Reshaping a helical minibinder against a Klebsiella chemotaxis protein

The starting design was a 63-residue minibinder whose three helices lay along a helical stretch of its target, a methyl-accepting chemotaxis protein from Klebsiella pneumoniae.

Target sequence: GEAVEQGQRVIGLSLTGLHALVGEVQQNAQMIEKLAEESATIGGVLTVIRSIADQTNLLALNAAIEAARAGEAGRGFAVVADEVRSLAQRTAGATAEIQTLIAGLQSAAHQSVQGLQHQGTDAVPPGDG

Starting binder: SPEREFESLRRKLTGPGTQEIFERIEDNLVATKEALDEDDLDDAEEFLEEIADDYEEFLEELA

Structure prediction before any mutation:
């Protein structure tokens, strides 16, 4: 009868809503996976930069030692060596800060996916029983 | 916006500008090492100044 047809329409609308929610959860999961891939790429670049900065720091230290051995003739060289060392150390620090920022973004994104999954399951009424 | 900040960092770090800066730094590290091996402190100083300029350029690009 009419009551059964109305009940079927309400059930159909509810199923459509559930499918839309599942679709939204799947899209969020795909965005998180893409973020993870891009973060890995940035992480690789930061590792190379850090390695070069570490090499720079060691070379600048050696240069400062050679400047000291040269006495008066090495005074200008020593100033530049100290400047290069400072810049390399600041660069290593900046890359470490960026790595921490990226890790925080990844963690926040992962927690958002977990929260959406819990809200999705909590929003579905418990079965009759 | 964390998403906009992340995208900005990605473009800066993976772009050709950063690659070119660090390729120059690597070349000048080799040149500095060779100059030091030859006791040519004037050349070593010049190459270190170029390295300093490149690091400053990178740090400014990040800001």
């Amino acid at each position: 009868g009419e009551a059964v047809e109305q009940g079927q329409r309400v059930i159909g609308l509810s199923l459509t809503g559930l499918h839309a929610l599942v679709g939204e959860v799947q899209q969020n999961a795909q965005m998180i996976e893409k973020l993870a891939e891009e973060s890995a790429t940035i992480g690789g670049v930061l590792t190379v930069i850090r390695s070069i900065a570490d090499q720079t720091n060691l070379l600048a230290l050696n240069a400062a030692i050679e400047a000291a051995r040269a006495g008066e003739a090495g005074r200008g060289f020593a100033v530049v060596a100290d400047e290069v060392r400072s810049l390399a150390q600041r660069t290593a620090g900046a890359t470490a800060e960026i790595q921490t920022l990226i890790a925080g973004l990844q963690s926040a994104a992962h927690q958002s996916v977990q929260g959406l999954q819990h809200q999705g399951t909590d929003a579905v009424p418990p079965g009759d029983g | 916006s964390p998403e906009r900040e992340f995208e900005s960092l990605r473009r800066k770090l993976t772009g050709p500008g950063t690659q070119e800066i660090f390729e120059r730094i690597e070349d000048n590290l080799v040149a500095t090492k060779e100059a030091l091996d030859e006791d040519d402190l004037d050349d070593a100083e010049e190459f270190l100044e170029e390295i300093a300029d490149d690091y400053e350029e990178f740090l400014e690009e990040l800001a």

The binder's first helix covered the target's Ile42, Leu46 and Ile98, its second crossed Ile49, Ile52 and Leu59, and its third ran from Phe77 past Leu87 to Ile98. All structures and effects described here came from a prediction model, and real binding may differ. Each candidate was made from the best design so far and compared with it.

The first candidate changed the binder's Leu62, which touched the target's Ile98, to Val. Predicted binding was reduced. Val62 made no lasting contact, probably because it was too short, although the binder's Arg10 gained a salt bridge to the target's Glu38.

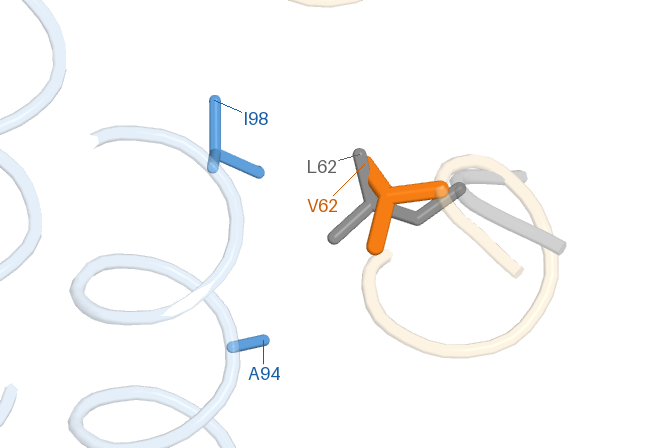
Leu62 to Val near the target's Ala94 and Ile98, with the old side chain gray, the new one orange and target residues blue. Only one of the repeated predictions is pictured each time, with dashes for its possible hydrogen bonds; the text follows the consensus of the predictions, so the two can differ.

Phe58, on the binder's third helix, rested against the target's Ile49 and Thr91. Changing it to Met was expected to hurt badly. The model could no longer place the binder reliably, suggesting that a flexible chain was a poor replacement for the ring.

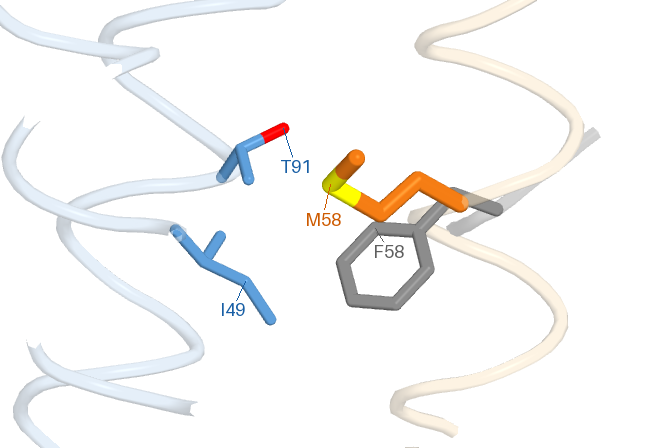
Phe58 to Met, with the target's Ile49 and Thr91.

Next came Glu45 to Phe, where the binder's acidic side chain had lain against the target's Phe77 and Val80. Predicted binding improved, and this became the best design so far. Phe45 kept both contacts and added Gly76. An aromatic ring likely suited this nonpolar patch better than a charge did.

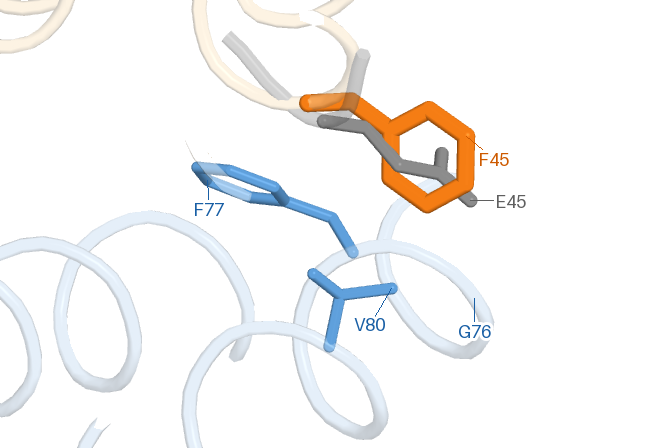
Glu45 to Phe, with the target's Gly76, Phe77 and Val80.

One candidate combined Leu36 to Val with Tyr55 to Met. Leu36 had touched the target's Ala63, Glu66 and Phe77, while Tyr55 hydrogen-bonded to Thr56 and contacted Leu87, Ala88 and Thr91. Predicted binding fell sharply, and the binder's position became uncertain. Met could not replace the tyrosine's hydroxyl, but either substitution might have been responsible.

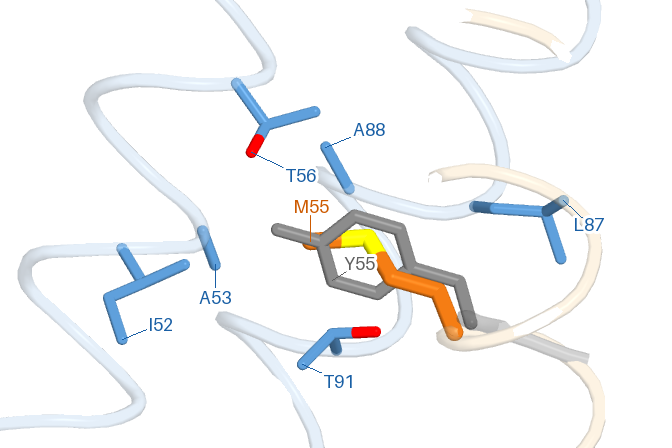
Tyr55 to Met, with target residues including Thr56, Leu87 and Thr91.

Phe45 to Leu altered the binder's contact with the target's Gly76, Phe77 and Val80. This was expected to hurt a great deal, and no reliable arrangement emerged. Being nonpolar was apparently not enough here, and the ring's flat shape may have mattered.

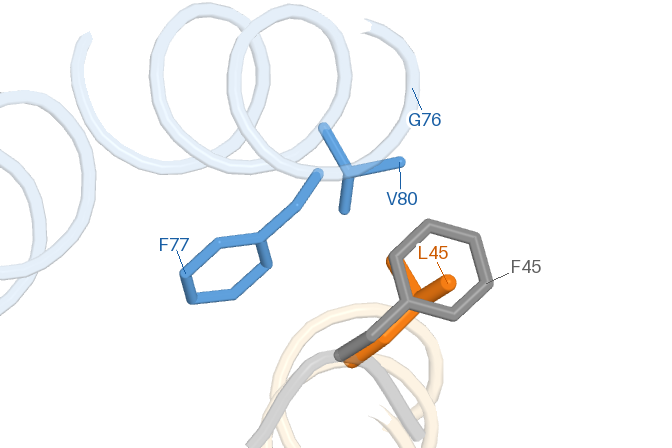
Phe45 to Leu, with the target's Gly76, Phe77 and Val80.

Leu13 to Tyr was then paired with Leu36 to Arg. The binder's Leu13 had touched the target's Leu46, and Leu36 had met Ala63, Glu66 and Phe77. Predicted binding was greatly reduced. With no dependable model of the complex, the two effects could not be separated.

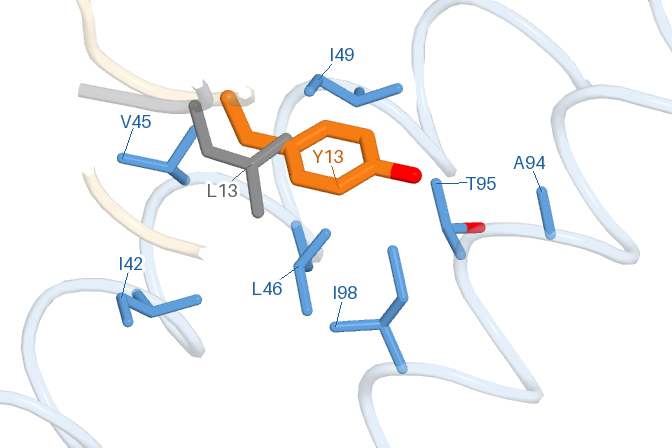
Leu13 to Tyr, overlaid on the earlier design's pose, with target residues including Leu46 and Ile98.

Leu13 to Tyr was also tried alone, again beside the target's Leu46. It was expected to hurt severely. Tyr13 reached Leu46 and Ile98, the binder's Glu3 gained the target's Met31, and Thr14 gained Ile42 and Val45, but Phe6 lost Ile42. The bulkier ring may have nudged the first helix out of its preferred position.

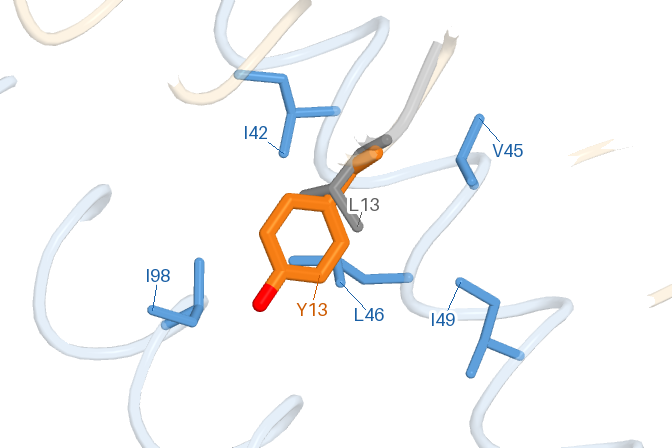
Leu13 to Tyr, with target residues including Ile42, Leu46 and Ile98.

On the binder's second helix, Glu26 leaned on the target's Ile52. Substituting Met reduced predicted binding. Met26 touched the same residue, so the contacts did not explain the loss.

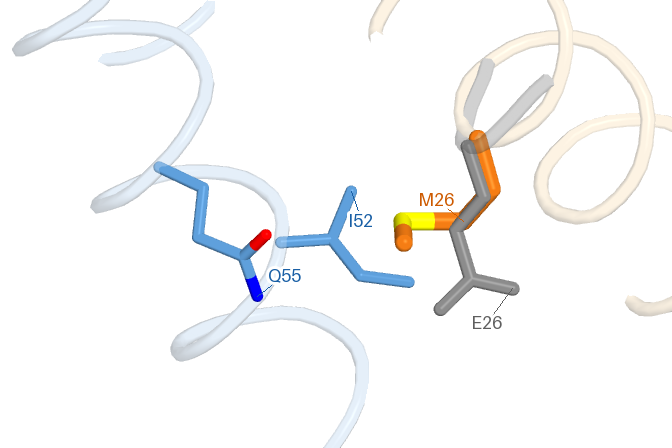
Glu26 to Met, with the target's Ile52 and Gln55.

Phe22 to Met replaced a binder ring that sat against the target's Ile49 and Ile52. This was expected to hurt. Met22 retained both partners, and the binder's Ile25 picked up Ile52, but the slimmer side chain perhaps covered the isoleucines less snugly.

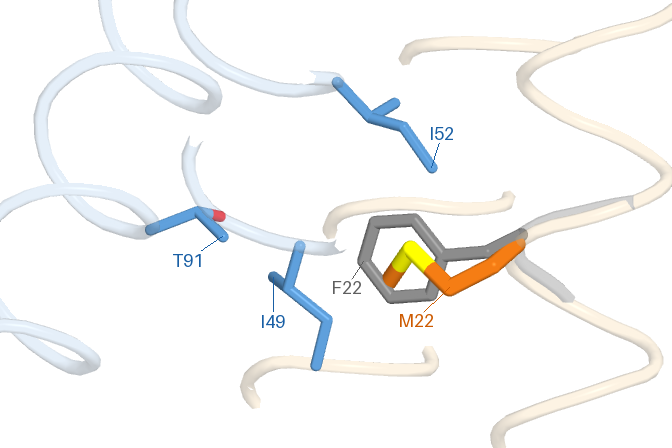
Phe22 to Met, with the target's Ile49, Ile52 and Thr91.

Another candidate joined Phe22 to His, at those same isoleucines, with Leu62 to Lys, where the leucine only grazed the target's Ala94. Predicted binding dropped steeply, and the model found no convincing placement. Both substitutions brought polar groups to largely nonpolar surface, so either could have contributed.

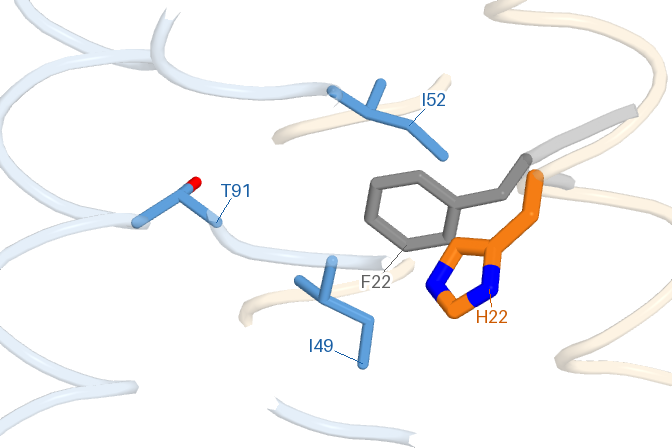
Phe22 to His, with the target's Ile49, Ile52 and Thr91.

The binder's Arg10, which lay against the target's Glu38 and Ile42, was changed to Tyr. The substitution was expected to help, and it joined Phe45 in the best design so far. Tyr10 kept both neighbors and added Thr41, while the binder's Leu13 regained a contact with Ile98. Covering this surface with a ring seemed to be worth more than a positive charge near Glu38.

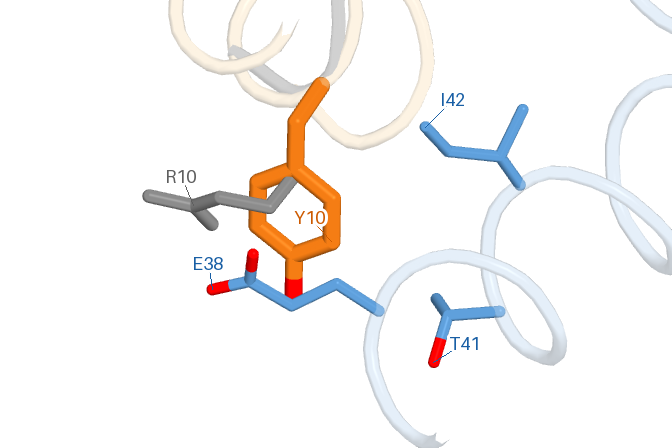
Arg10 to Tyr, with the target's Glu38, Thr41 and Ile42.

Leu62 to Arg changed a binder residue that now just brushed the target's Ala94 and Ile98. Predicted binding was much reduced, even though Arg62 contacted Ile98. Taken with the Val result, this suggested a need for a side chain both nonpolar and long enough.

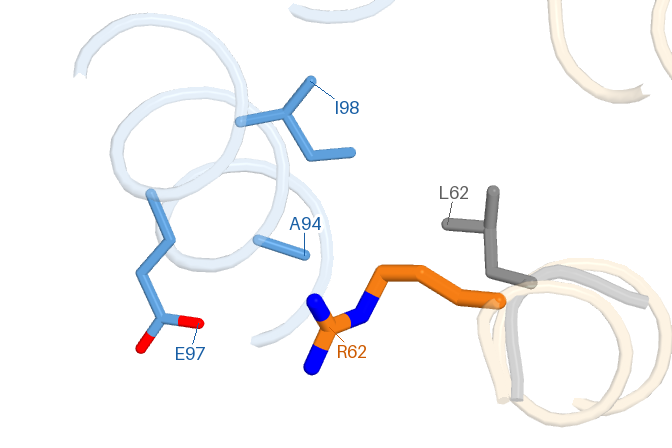
Leu62 to Arg, with the target's Ala94, Glu97 and Ile98.

Tyr55 to Phe removed only a hydroxyl from the binder residue that hydrogen-bonded to the target's Thr56 and nestled among Leu87, Ala88 and Thr91. It was expected to hurt considerably. Phe55 still touched all four and added Ala53, which pointed to the lost hydrogen bond as the likely cause.

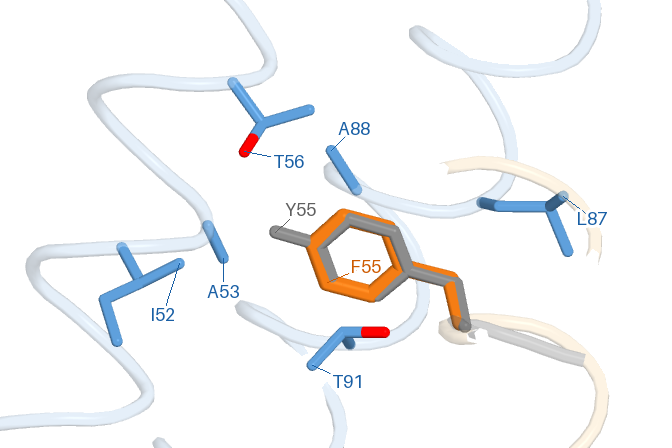
Tyr55 to Phe, with target residues including Ala53, Thr56 and Leu87.

In a binder loop, Asp39 sat near the like charge of the target's Glu66. With Asp39 to Met, predicted binding was greatly reduced and the binder's placement became unclear. The contacts offered no explanation, though Asp often stabilizes turns and may have supported this one.

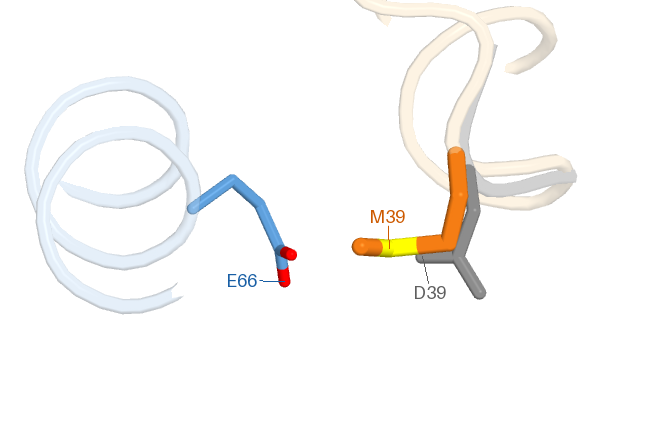
Asp39 to Met, with the target's Glu66.

Glu49 to Asp shortened a binder side chain that touched the target's Val80. Predicted binding was essentially unchanged, and Glu49 was retained. Asp49 lost Val80 and sat near the negatively charged Glu83, which the binder's Ala52 now touched. These shifts may have been minor or offset one another.

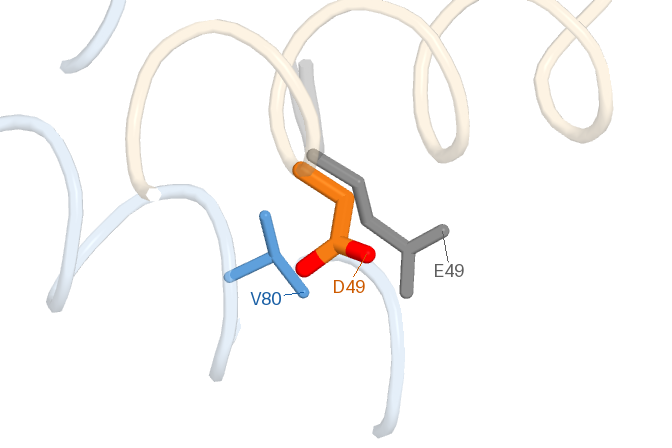
Glu49 to Asp, with the target's Val80.

The binder's Lys33, in contact with the target's Leu59, was replaced with Met. This was expected to hurt. Met33 still met Leu59, leaving no clear reason in the contacts.

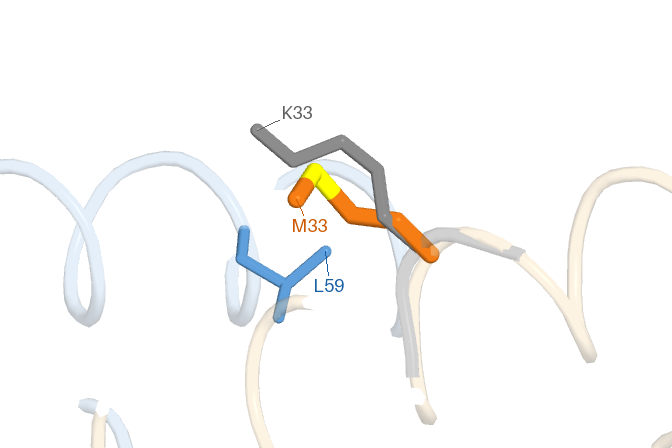
Lys33 to Met, with the target's Leu59.

Leu36 to Ala was combined with Glu56 to Arg. Leu36 had touched the target's Ala63, Glu66 and Phe77, while Glu56 lay on Leu87, close to the like-charged Glu83. Predicted binding improved, and both substitutions were kept. Ala36 made no consistent contact, Arg56 kept Leu87 and formed a salt bridge with Glu83, and the binder's Ile25 gained Ile52. Turning repulsion into attraction was a plausible reason, but neither substitution was tested alone.

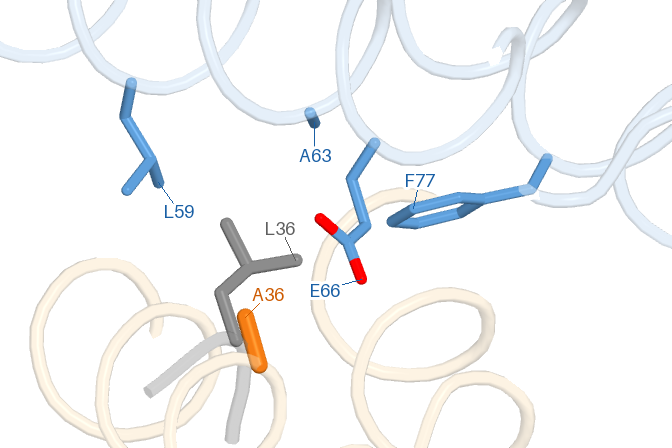
Leu36 to Ala, with the target's Leu59, Ala63, Glu66 and Phe77.

That candidate was the best overall, carrying Arg10 to Tyr, Leu36 to Ala, Glu45 to Phe and Glu56 to Arg. Its interface was modelled with confidence, and its predicted binding was greatly improved over the start.

Final binder: SPEREFESLYRKLTGPGTQEIFERIEDNLVATKEAADEDDLDDAFEFLEEIADDYREFLEELA

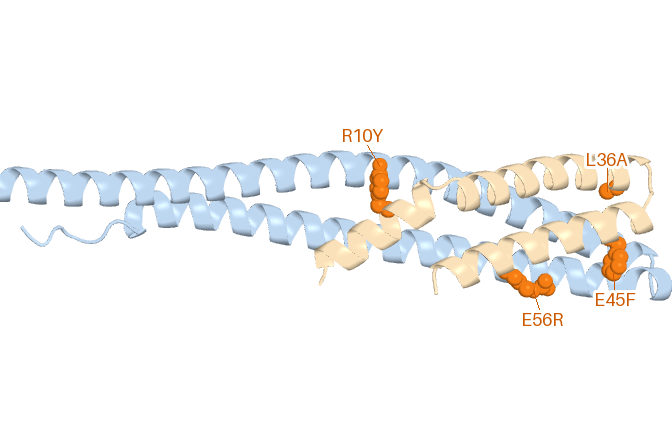
The final complex, with the target pale blue, the binder pale orange and the side chains that differ from the start as orange spheres.

For this target, the predictions favored aromatic rings at several binder positions: Tyr10 over the target's Thr41 and Ile42, Phe22 and Phe58 around Ile49, and Phe45 on Gly76, Phe77 and Val80. Position 55 needed tyrosine, apparently for its hydrogen bond to the target's Thr56. Leucine was preferred at 13 and 62, near the target's Ile98. Arg56 opposite the target's Glu83 was favored together with Ala36, while the binder's Phe6, Leu29 and Leu48 made nonpolar contacts that went untested.

The predictions argued against trading those rings for Met or Leu where that was tried, enlarging Leu13, and shortening or charging Leu62. They also disfavored Met in place of the binder's Glu26, Lys33 or Asp39, so added hydrophobicity paid off only where the side chain seemed to fit the surface beneath it.